User: A tyrosine on a loop of a bacterial aspartyl protease sits against the second helix of a 67-residue minibinder. How do the two proteins meet?

Target protease: MVILNRADQVLVERGYITEEQVRSLTLEDVLVDTGATTLCLPKEAIEQLGLKLLREVDVNTAMGVSTARIFQDAKISLLDREGTFECLELPGGKNALLGVIPLEALGIELDLQKQKLHVLPITSSDTYLTIL

Starting binder: NPYPSTERGHRRVFRRFRRAVRAYARTGDPRLLARADRYIRFLLANARNPRLRERAMDWGVYLARLQ

The predicted pose of the binder on its target:
Amino acid sequence: MVILNRADQVLVERGYITEEQVRSLTLEDVLVDTGATTLCLPKEAIEQLGLKLLREVDVNTAMGVSTARIFQDAKISLLDREGTFECLELPGGKNALLGVIPLEALGIELDLQKQKLHVLPITSSDTYLTIL
Amino acid sequence: NPYPSTERGHRRVFRRFRRAVRAYARTGDPRLLARADRYIRFLLANARNPRLRERAMDWGVYLARLQ
Repeated sequence: MVILNRADQVLVERGYITEEQVRSLTLEDVLVDTGATTLCLPKEAIEQLGLKLLREVDVNTAMGVSTARIFQDAKISLLDREGTFECLELPGGKNALLGVIPLEALGIELDLQKQKLHVLPITSSDTYLTIL
Repeated sequence: NPYPSTERGHRRVFRRFRRAVRAYARTGDPRLLARADRYIRFLLANARNPRLRERAMDWGVYLARLQ
């Protein structure tokens, strides 16, 4: 999965920076998590992309109230589809998590029997991702 | 109008850039937009300090989204 900073693309559109200056990375380990709502990215990926904090939210956990951080302008490309999403920070790990919102927005269907992703009817392609 | 080559000079241009962006945000004056545009183009072409460049890019995104 390719991820780039959409805010950097805005600077390109204004002519302030070049396409080569857009911050991007490729994550090979993308996990589908239908129990998650949003795109989730590792903290290191967010820092490397230079994504900006959008808001903090309080979450109730078994350990009490904790803070989750939400970042903006994550543009992802997967299976020849793309979209820009807010993302939840994961404190560690190397994997992106794809929740329901990014899957639906990209038009990606989940085949649980084959553990495959399908692109919906305008373009059809198969890929293998780890399903959680 | 001299083109500063020092880090101190670049920080001064950044403060002028930020001031022009803030004034554009309040007024919508296209002359302030044109001034801010010239300042950020100068900063991203000439400033070498990574922190100063990052701040200029952040304010540049803000400027672009005001339009």

Reply: That tyrosine is the target's Tyr16, surrounded by binder Asp37, Ile40, Arg41 and Leu44. Binder helix 3 covers the target's Ala7 and Leu11 and forms salt bridges nearby. All structures and outcomes here are computed, with no experiment to confirm them. Each mutant is built on and compared with the working design, meaning the best so far.

User: Rate E54R: does it help, hurt or change nothing?

Reply: It is predicted to hurt. Binder Glu54, on helix 3, forms salt bridges with target Arg23 and Lys52. Arginine probably repels those positive neighbors, and the mutant has no reliable placement on the target.

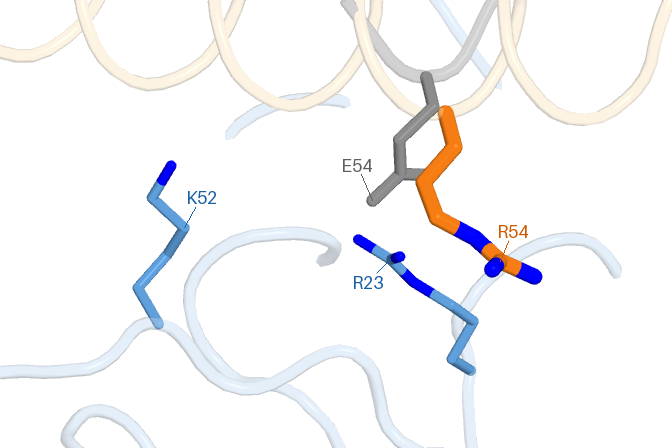
E54R near target Arg23 and Lys52, with the old side chain gray, the new one orange and target residues blue. Dashes in these pictures mark polar contacts in a single prediction; the text counts only contacts that most of the models share.

User: Should V61W bind worse than the working design?

Reply: Yes, far worse in the prediction. Binder Val61, on helix 3, nestles against target Ala7 and Leu11. No dependable complex emerges with tryptophan, whose double ring may be too large for that spot.

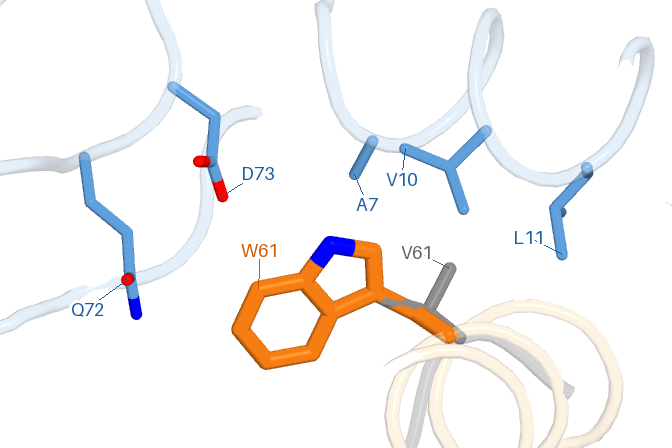
V61W with target Ala7, Val10, Leu11, Gln72 and Asp73.

User: Is E54D with V61D likely to harm binding?

Reply: Yes, severe harm is predicted, and the binding position becomes uncertain. The first edit shortens the acid that reaches target Arg23 and Lys52. The second puts a charge where valine meets target Ala7 and Leu11, nonpolar residues unlikely to compensate for its lost water.

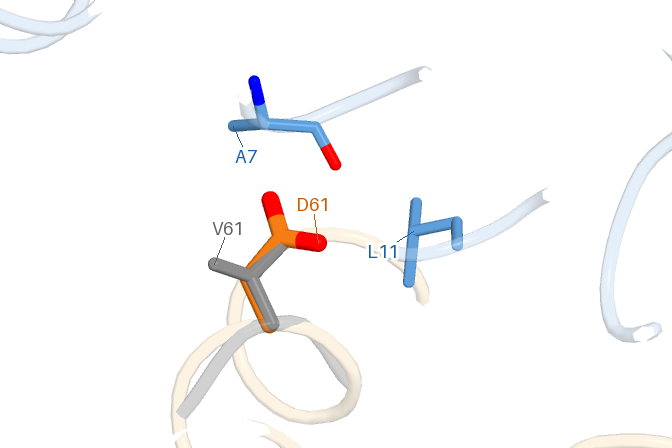
V61D laid onto the earlier pose, beside target Ala7 and Leu11.

User: How does L44E with V61I rate?

Reply: It hurts predicted binding greatly, leaving no trustworthy arrangement. Binder Leu44 gives target Tyr16 a nonpolar surface, which glutamate would replace with charge. Isoleucine adds a carbon beside target Ala7 and Leu11. Either edit could be responsible.

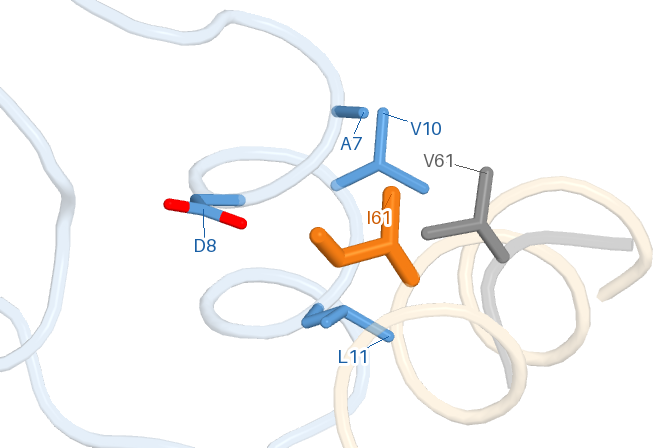
V61I laid onto the earlier pose, near target Ala7, Asp8, Val10 and Leu11.

User: Would I40Y with G60A bind less well?

Reply: Yes, it is expected to. Binder Tyr40 rests on target Tyr16 as isoleucine does. On helix 3, Gly60 grazes target Leu11 and Tyr16, while alanine grazes only Leu11. Binder Gln67 gains packing against target Arg14, but binder Arg41 loses its hydrogen bond to that residue's backbone, which may contribute.

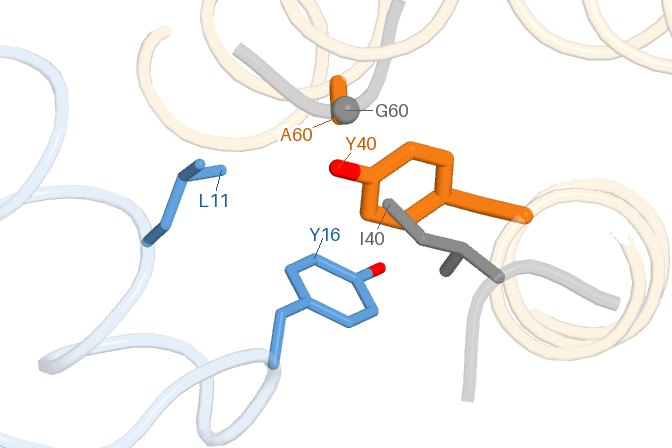
I40Y and G60A with target Leu11 and Tyr16.

User: Is I40R with R65Q likely to be damaging?

Reply: Yes, the computed loss is large, with no clear docking. Ile40's nonpolar contact with target Tyr16 is traded for a charged side chain. On helix 3, neutral glutamine cannot reproduce Arg65's salt bridge to target Asp73. Both changes plausibly cost something.

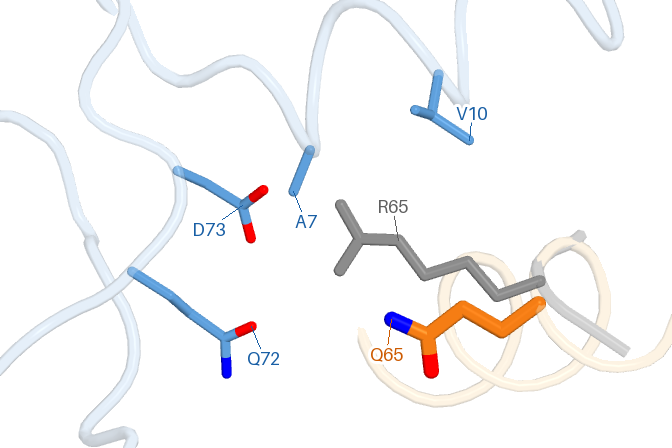
R65Q laid onto the earlier pose, near target Gln72 and Asp73.

User: Does R41L with M57Y help or hurt?

Reply: It helps in the prediction, and this mutant becomes the working design. Binder Leu41 gives up arginine's hydrogen bonds to the backbone of target Arg14 and Gly15 but still lies against Tyr16. On helix 3, Tyr57 keeps methionine's contact with target Leu11, adds packing against Asp8, and hydrogen bonds to Arg23 and to Asp8's side chain and backbone. Binder Gln67 also settles against target Arg14.

Tyrosine seems suited to this boundary, offering a ring to the nonpolar patch and a hydroxyl to its polar rim, though neither edit is tested alone.

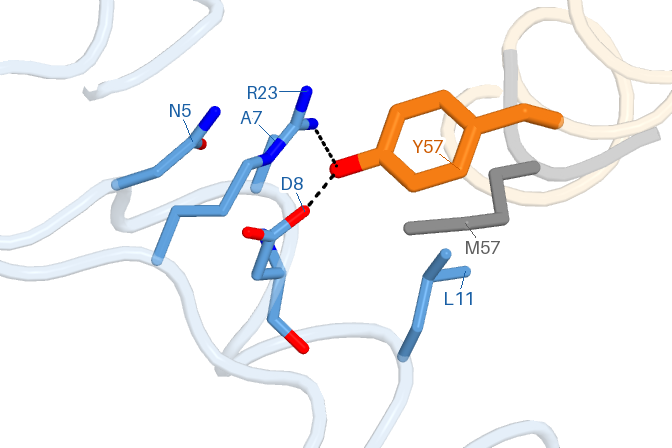
M57Y with target Asp8, Leu11 and Arg23.

User: Should adding L44T and L63M weaken binding?

Reply: Yes, modelled binding is much weaker. Leu44 touches target Tyr16, whereas threonine hydrogen bonds to its backbone, touches Ile17 and makes a backbone hydrogen bond with Gln21. Met63, on helix 3, retains leucine's contact with target Tyr16. Binder Tyr57 exchanges its hydrogen bonds to target Asp8 and Arg23 for contacts with Ile17 and Gln21, suggesting a shift to a poorer fit.

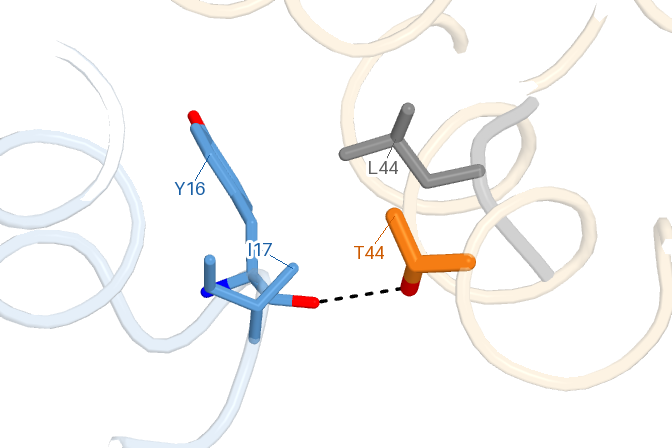
L44T with target Tyr16 and Ile17.

User: Is harm likely from E54D with A64M?

Reply: Yes, a steep decline is predicted, without a credible bound structure. Binder Glu54 now pairs only with target Lys52, and aspartate has less reach. Ala64, on helix 3, sits against target Arg14, where methionine may be crowded.

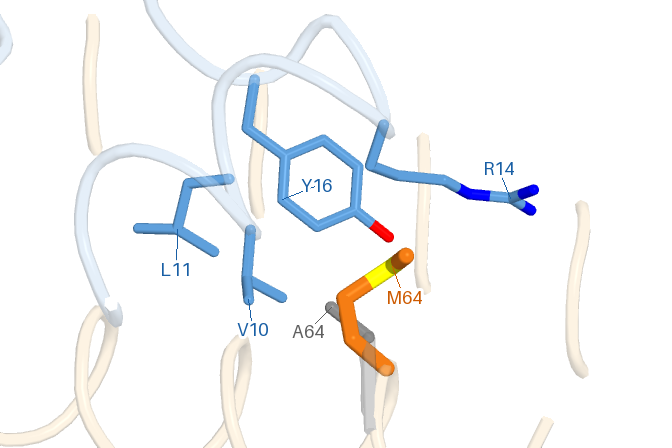
A64M with target Val10, Leu11, Arg14 and Tyr16.

User: Rate L41D with L63V.

Reply: The pair is predicted to hurt badly, and its placement is unresolved. Both binder leucines touch target Tyr16. Making one charged and shortening the other probably strips nonpolar cover from the ring.

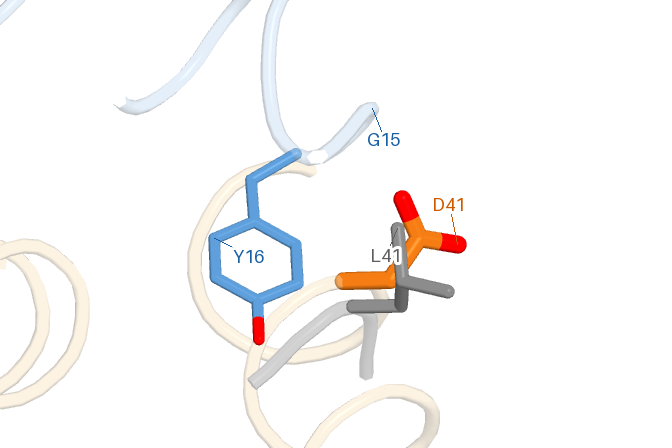
L41D with target Gly15 and Tyr16.

User: Should E54Q with G60A bind worse than the working design?

Reply: No, it is expected to bind better, and both edits carry forward. Binder Gln54 loses glutamate's salt bridge to target Lys52 and has no lasting partner, while binder Asp58 gains packing against that lysine. Ala60 rests against target Tyr16, which glycine only brushes. Binder Tyr57 stops packing against target Asp8.

The added methyl may fill a gap or steady the helix. However, G60A also appears in the poorer mutant with I40Y, so it cannot take the credit alone.

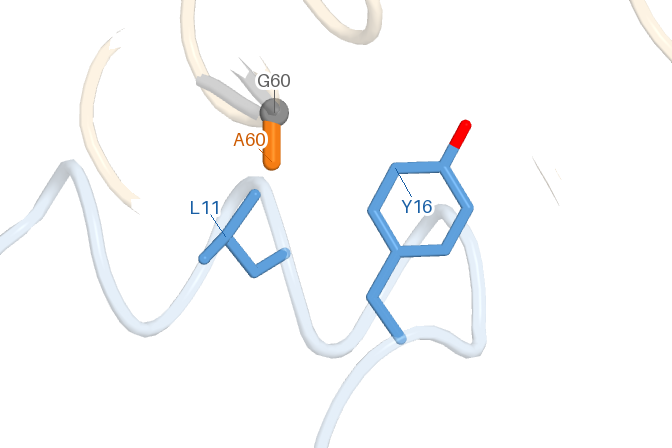
G60A with target Leu11 and Tyr16.

User: Is D37E likely to be harmful?

Reply: No, it is predicted to be beneficial and joins the working design. At this stage, either acid on helix 2 forms a salt bridge with target Arg14 and both hydrogen bonds to and touches Tyr16. Binder Gln67 gains a hydrogen bond to target Tyr16, while binder Ala60 loses its packing there. Extra reach may ease the geometry, but the contacts do not clearly explain the gain.

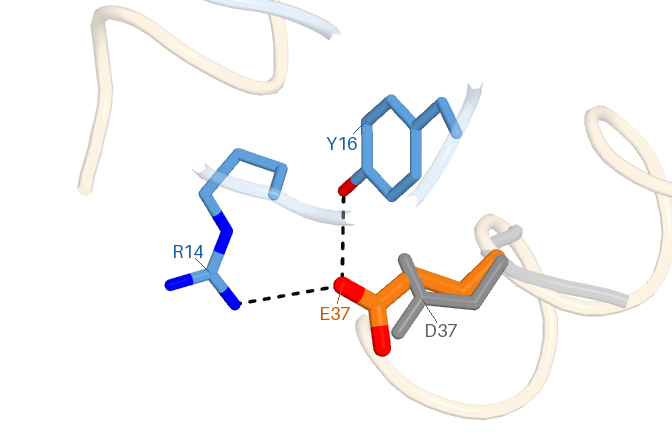
D37E with target Arg14 and Tyr16.

User: Does L44Y with L63F help, hurt or do neither?

Reply: It hurts sharply in the prediction, and no convincing complex forms. Both binder leucines lie against target Tyr16, where larger, rigid rings may not fit.

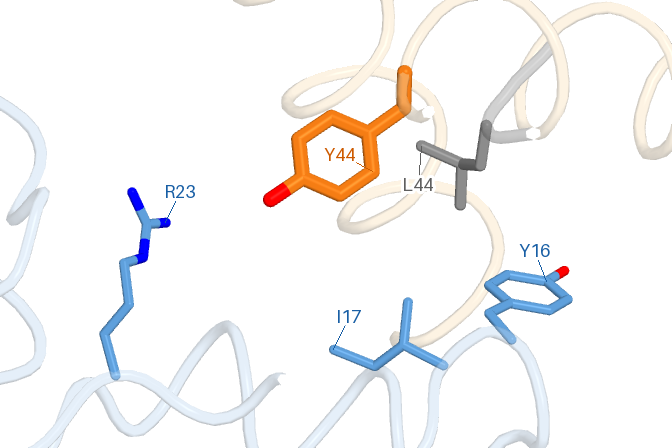
L44Y with target Tyr16, Ile17 and Arg23.

User: Would L41M with Y57F be a weaker binder?

Reply: Yes, far weaker as computed. Binder Met41 only skims target Gly15 and Tyr16, losing leucine's firmer contact with the ring. Phe57 touches target Asp8, Leu11, Ile17 and Arg23 but lacks the hydroxyl that bonds to Asp8. Binder Leu44 leaves target Tyr16, and binder Asp58 leaves target Lys52, while binder Gln54 finds target Arg23 and Gly50. The new contacts apparently cannot make up for the old.

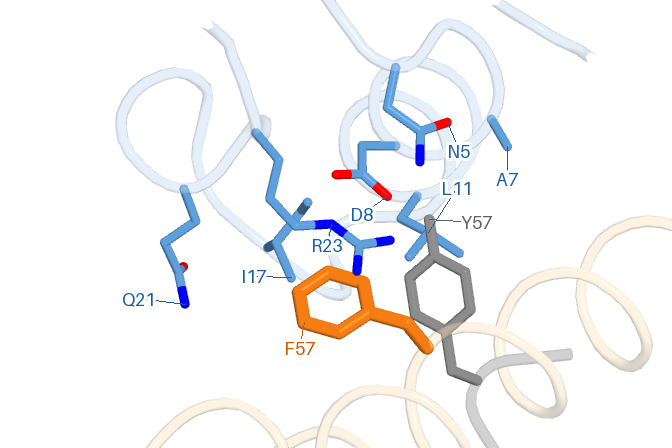
Y57F with target Asp8, Leu11, Ile17 and Arg23.

User: Is L41I with L63A likely to impair binding?

Reply: Yes, a loss is predicted. Binder Ile41 still meets target Tyr16, but Ala63 loses leucine's contact with it. Binder Leu44's packing and Gln67's hydrogen bond to that tyrosine also disappear, suggesting a looser enclosure.

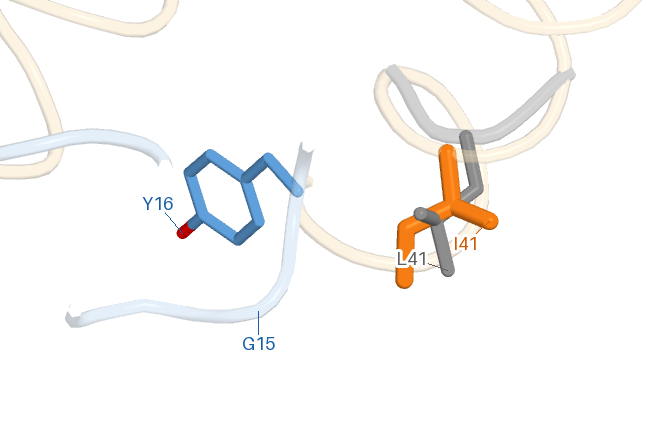
L41I with target Gly15 and Tyr16.

User: How would you rate E37Y with R65L?

Reply: It hurts modelled binding heavily, with no reliable orientation. Binder Glu37 pairs with target Arg14 and bonds to Tyr16, while binder Arg65 pairs with target Asp73. Neither replacement is charged, so losing both salt bridges is a plausible cause.

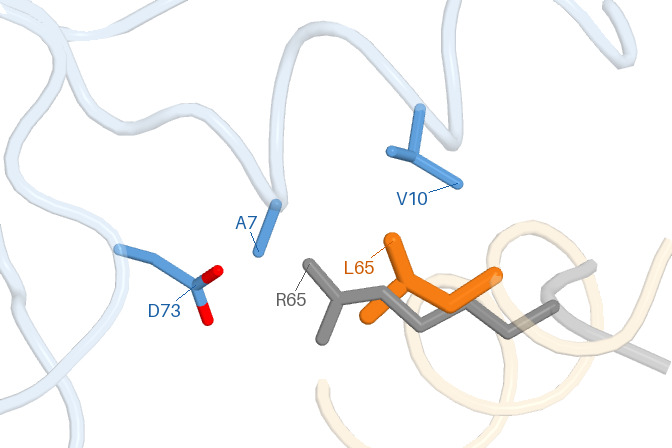
R65L laid onto the earlier pose, near target Ala7, Val10 and Asp73.

User: Should D58R with R65G fall below the working design?

Reply: Yes, far below in predicted binding. Binder Asp58 and Arg65, both on helix 3, bridge to target Lys52 and Asp73 respectively, and neither replacement keeps a stable contact. Binder Ala60 gains target Leu11, but Val61 loses target Ala7 and Leu63 loses target Tyr16. Repulsion from the lysine and glycine's flexibility may both unsettle the helix.

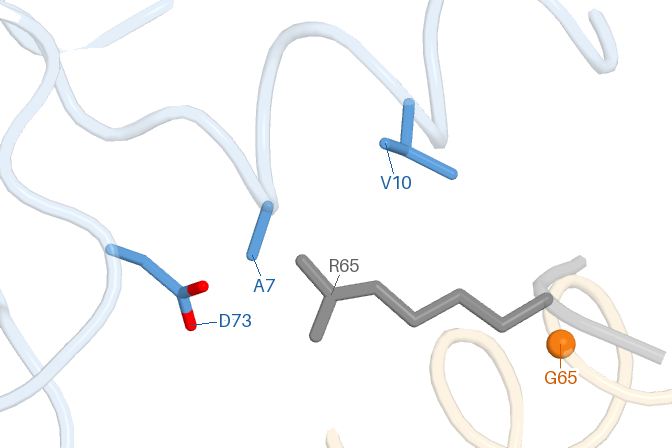
R65G with target Ala7, Val10 and Asp73.

User: Is A60R with L63W likely to do harm?

Reply: Yes, great harm is expected, and the bound geometry is uncertain. Binder Ala60 lightly touches target Leu11 and Tyr16, and binder Leu63 leans on that tyrosine. Two much larger side chains probably crowd it.

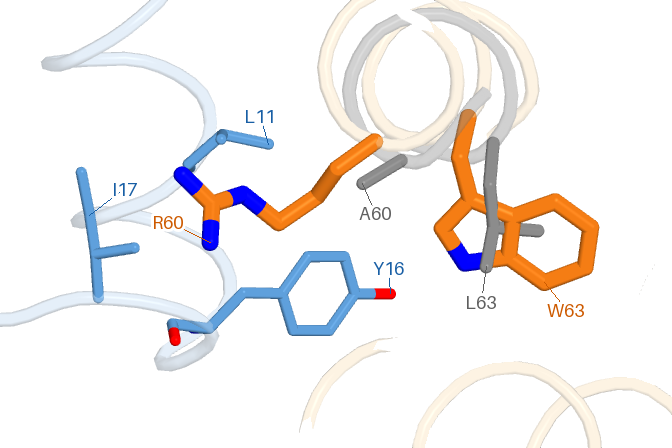
A60R and L63W laid onto the earlier pose, near target Leu11, Tyr16 and Ile17.

User: Rate E37Y with L63Y.

Reply: It is predicted to hurt severely, leaving no dependable fit. Tyrosine cannot replace binder Glu37's salt bridge to target Arg14, and both edits add rings where glutamate and leucine already touch target Tyr16. Lost charge and added bulk could each contribute.

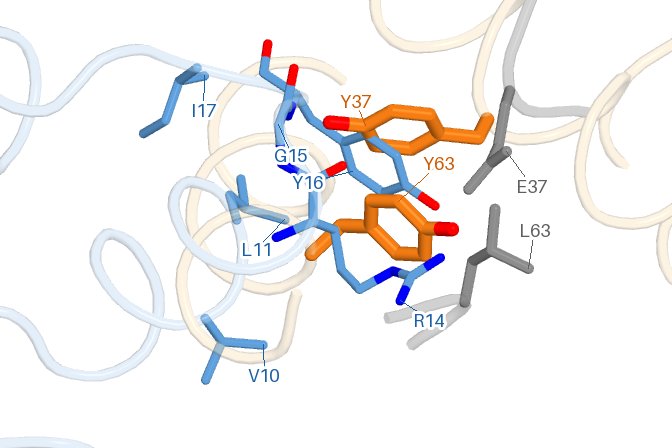
E37Y and L63Y laid onto the earlier pose, near target Leu11, Arg14 and Tyr16.

User: Which design is best overall?

Reply: The one carrying D37E, R41L, E54Q, M57Y and G60A. It is predicted to bind far better than the start, with a confidently modelled interface.

Final binder: NPYPSTERGHRRVFRRFRRAVRAYARTGDPRLLARAERYILFLLANARNPRLRQRAYDWAVYLARLQ

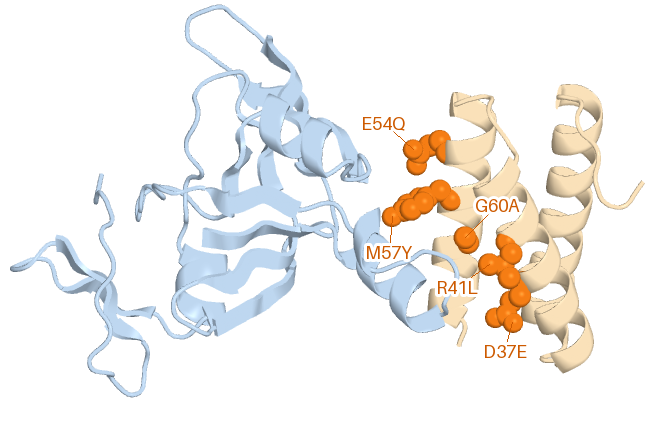
The final complex, with the target pale blue, the binder pale orange and side chains that differ from the start as orange spheres.

User: What does this target want from a binder?

Reply: The predictions favor medium-sized nonpolar side chains around target Tyr16, supplied by binder Ile40, Leu41, Leu44 and Leu63. Binder Glu37 and Gln67 add polar contacts to that tyrosine and to target Arg14. The target's Ala7 and Leu11 suit a compact valine at binder position 61, while tyrosine at 57 covers target Leu11 and hydrogen bonds to Asp8. An acid at 58 and a base at 65 complement target Lys52 and Asp73. Position 54 can be neutral glutamine, at least alongside alanine at 60.

The predictions disfavor arginine at 54 and tryptophan at 61. Paired edits, which leave individual blame uncertain, also argue against putting charges into the nonpolar contacts, enlarging or trimming the leucines around target Tyr16, adding bulk beyond alanine at 60 or 64, removing Tyr57's hydroxyl, or giving up the salt bridges at 37, 58 and 65.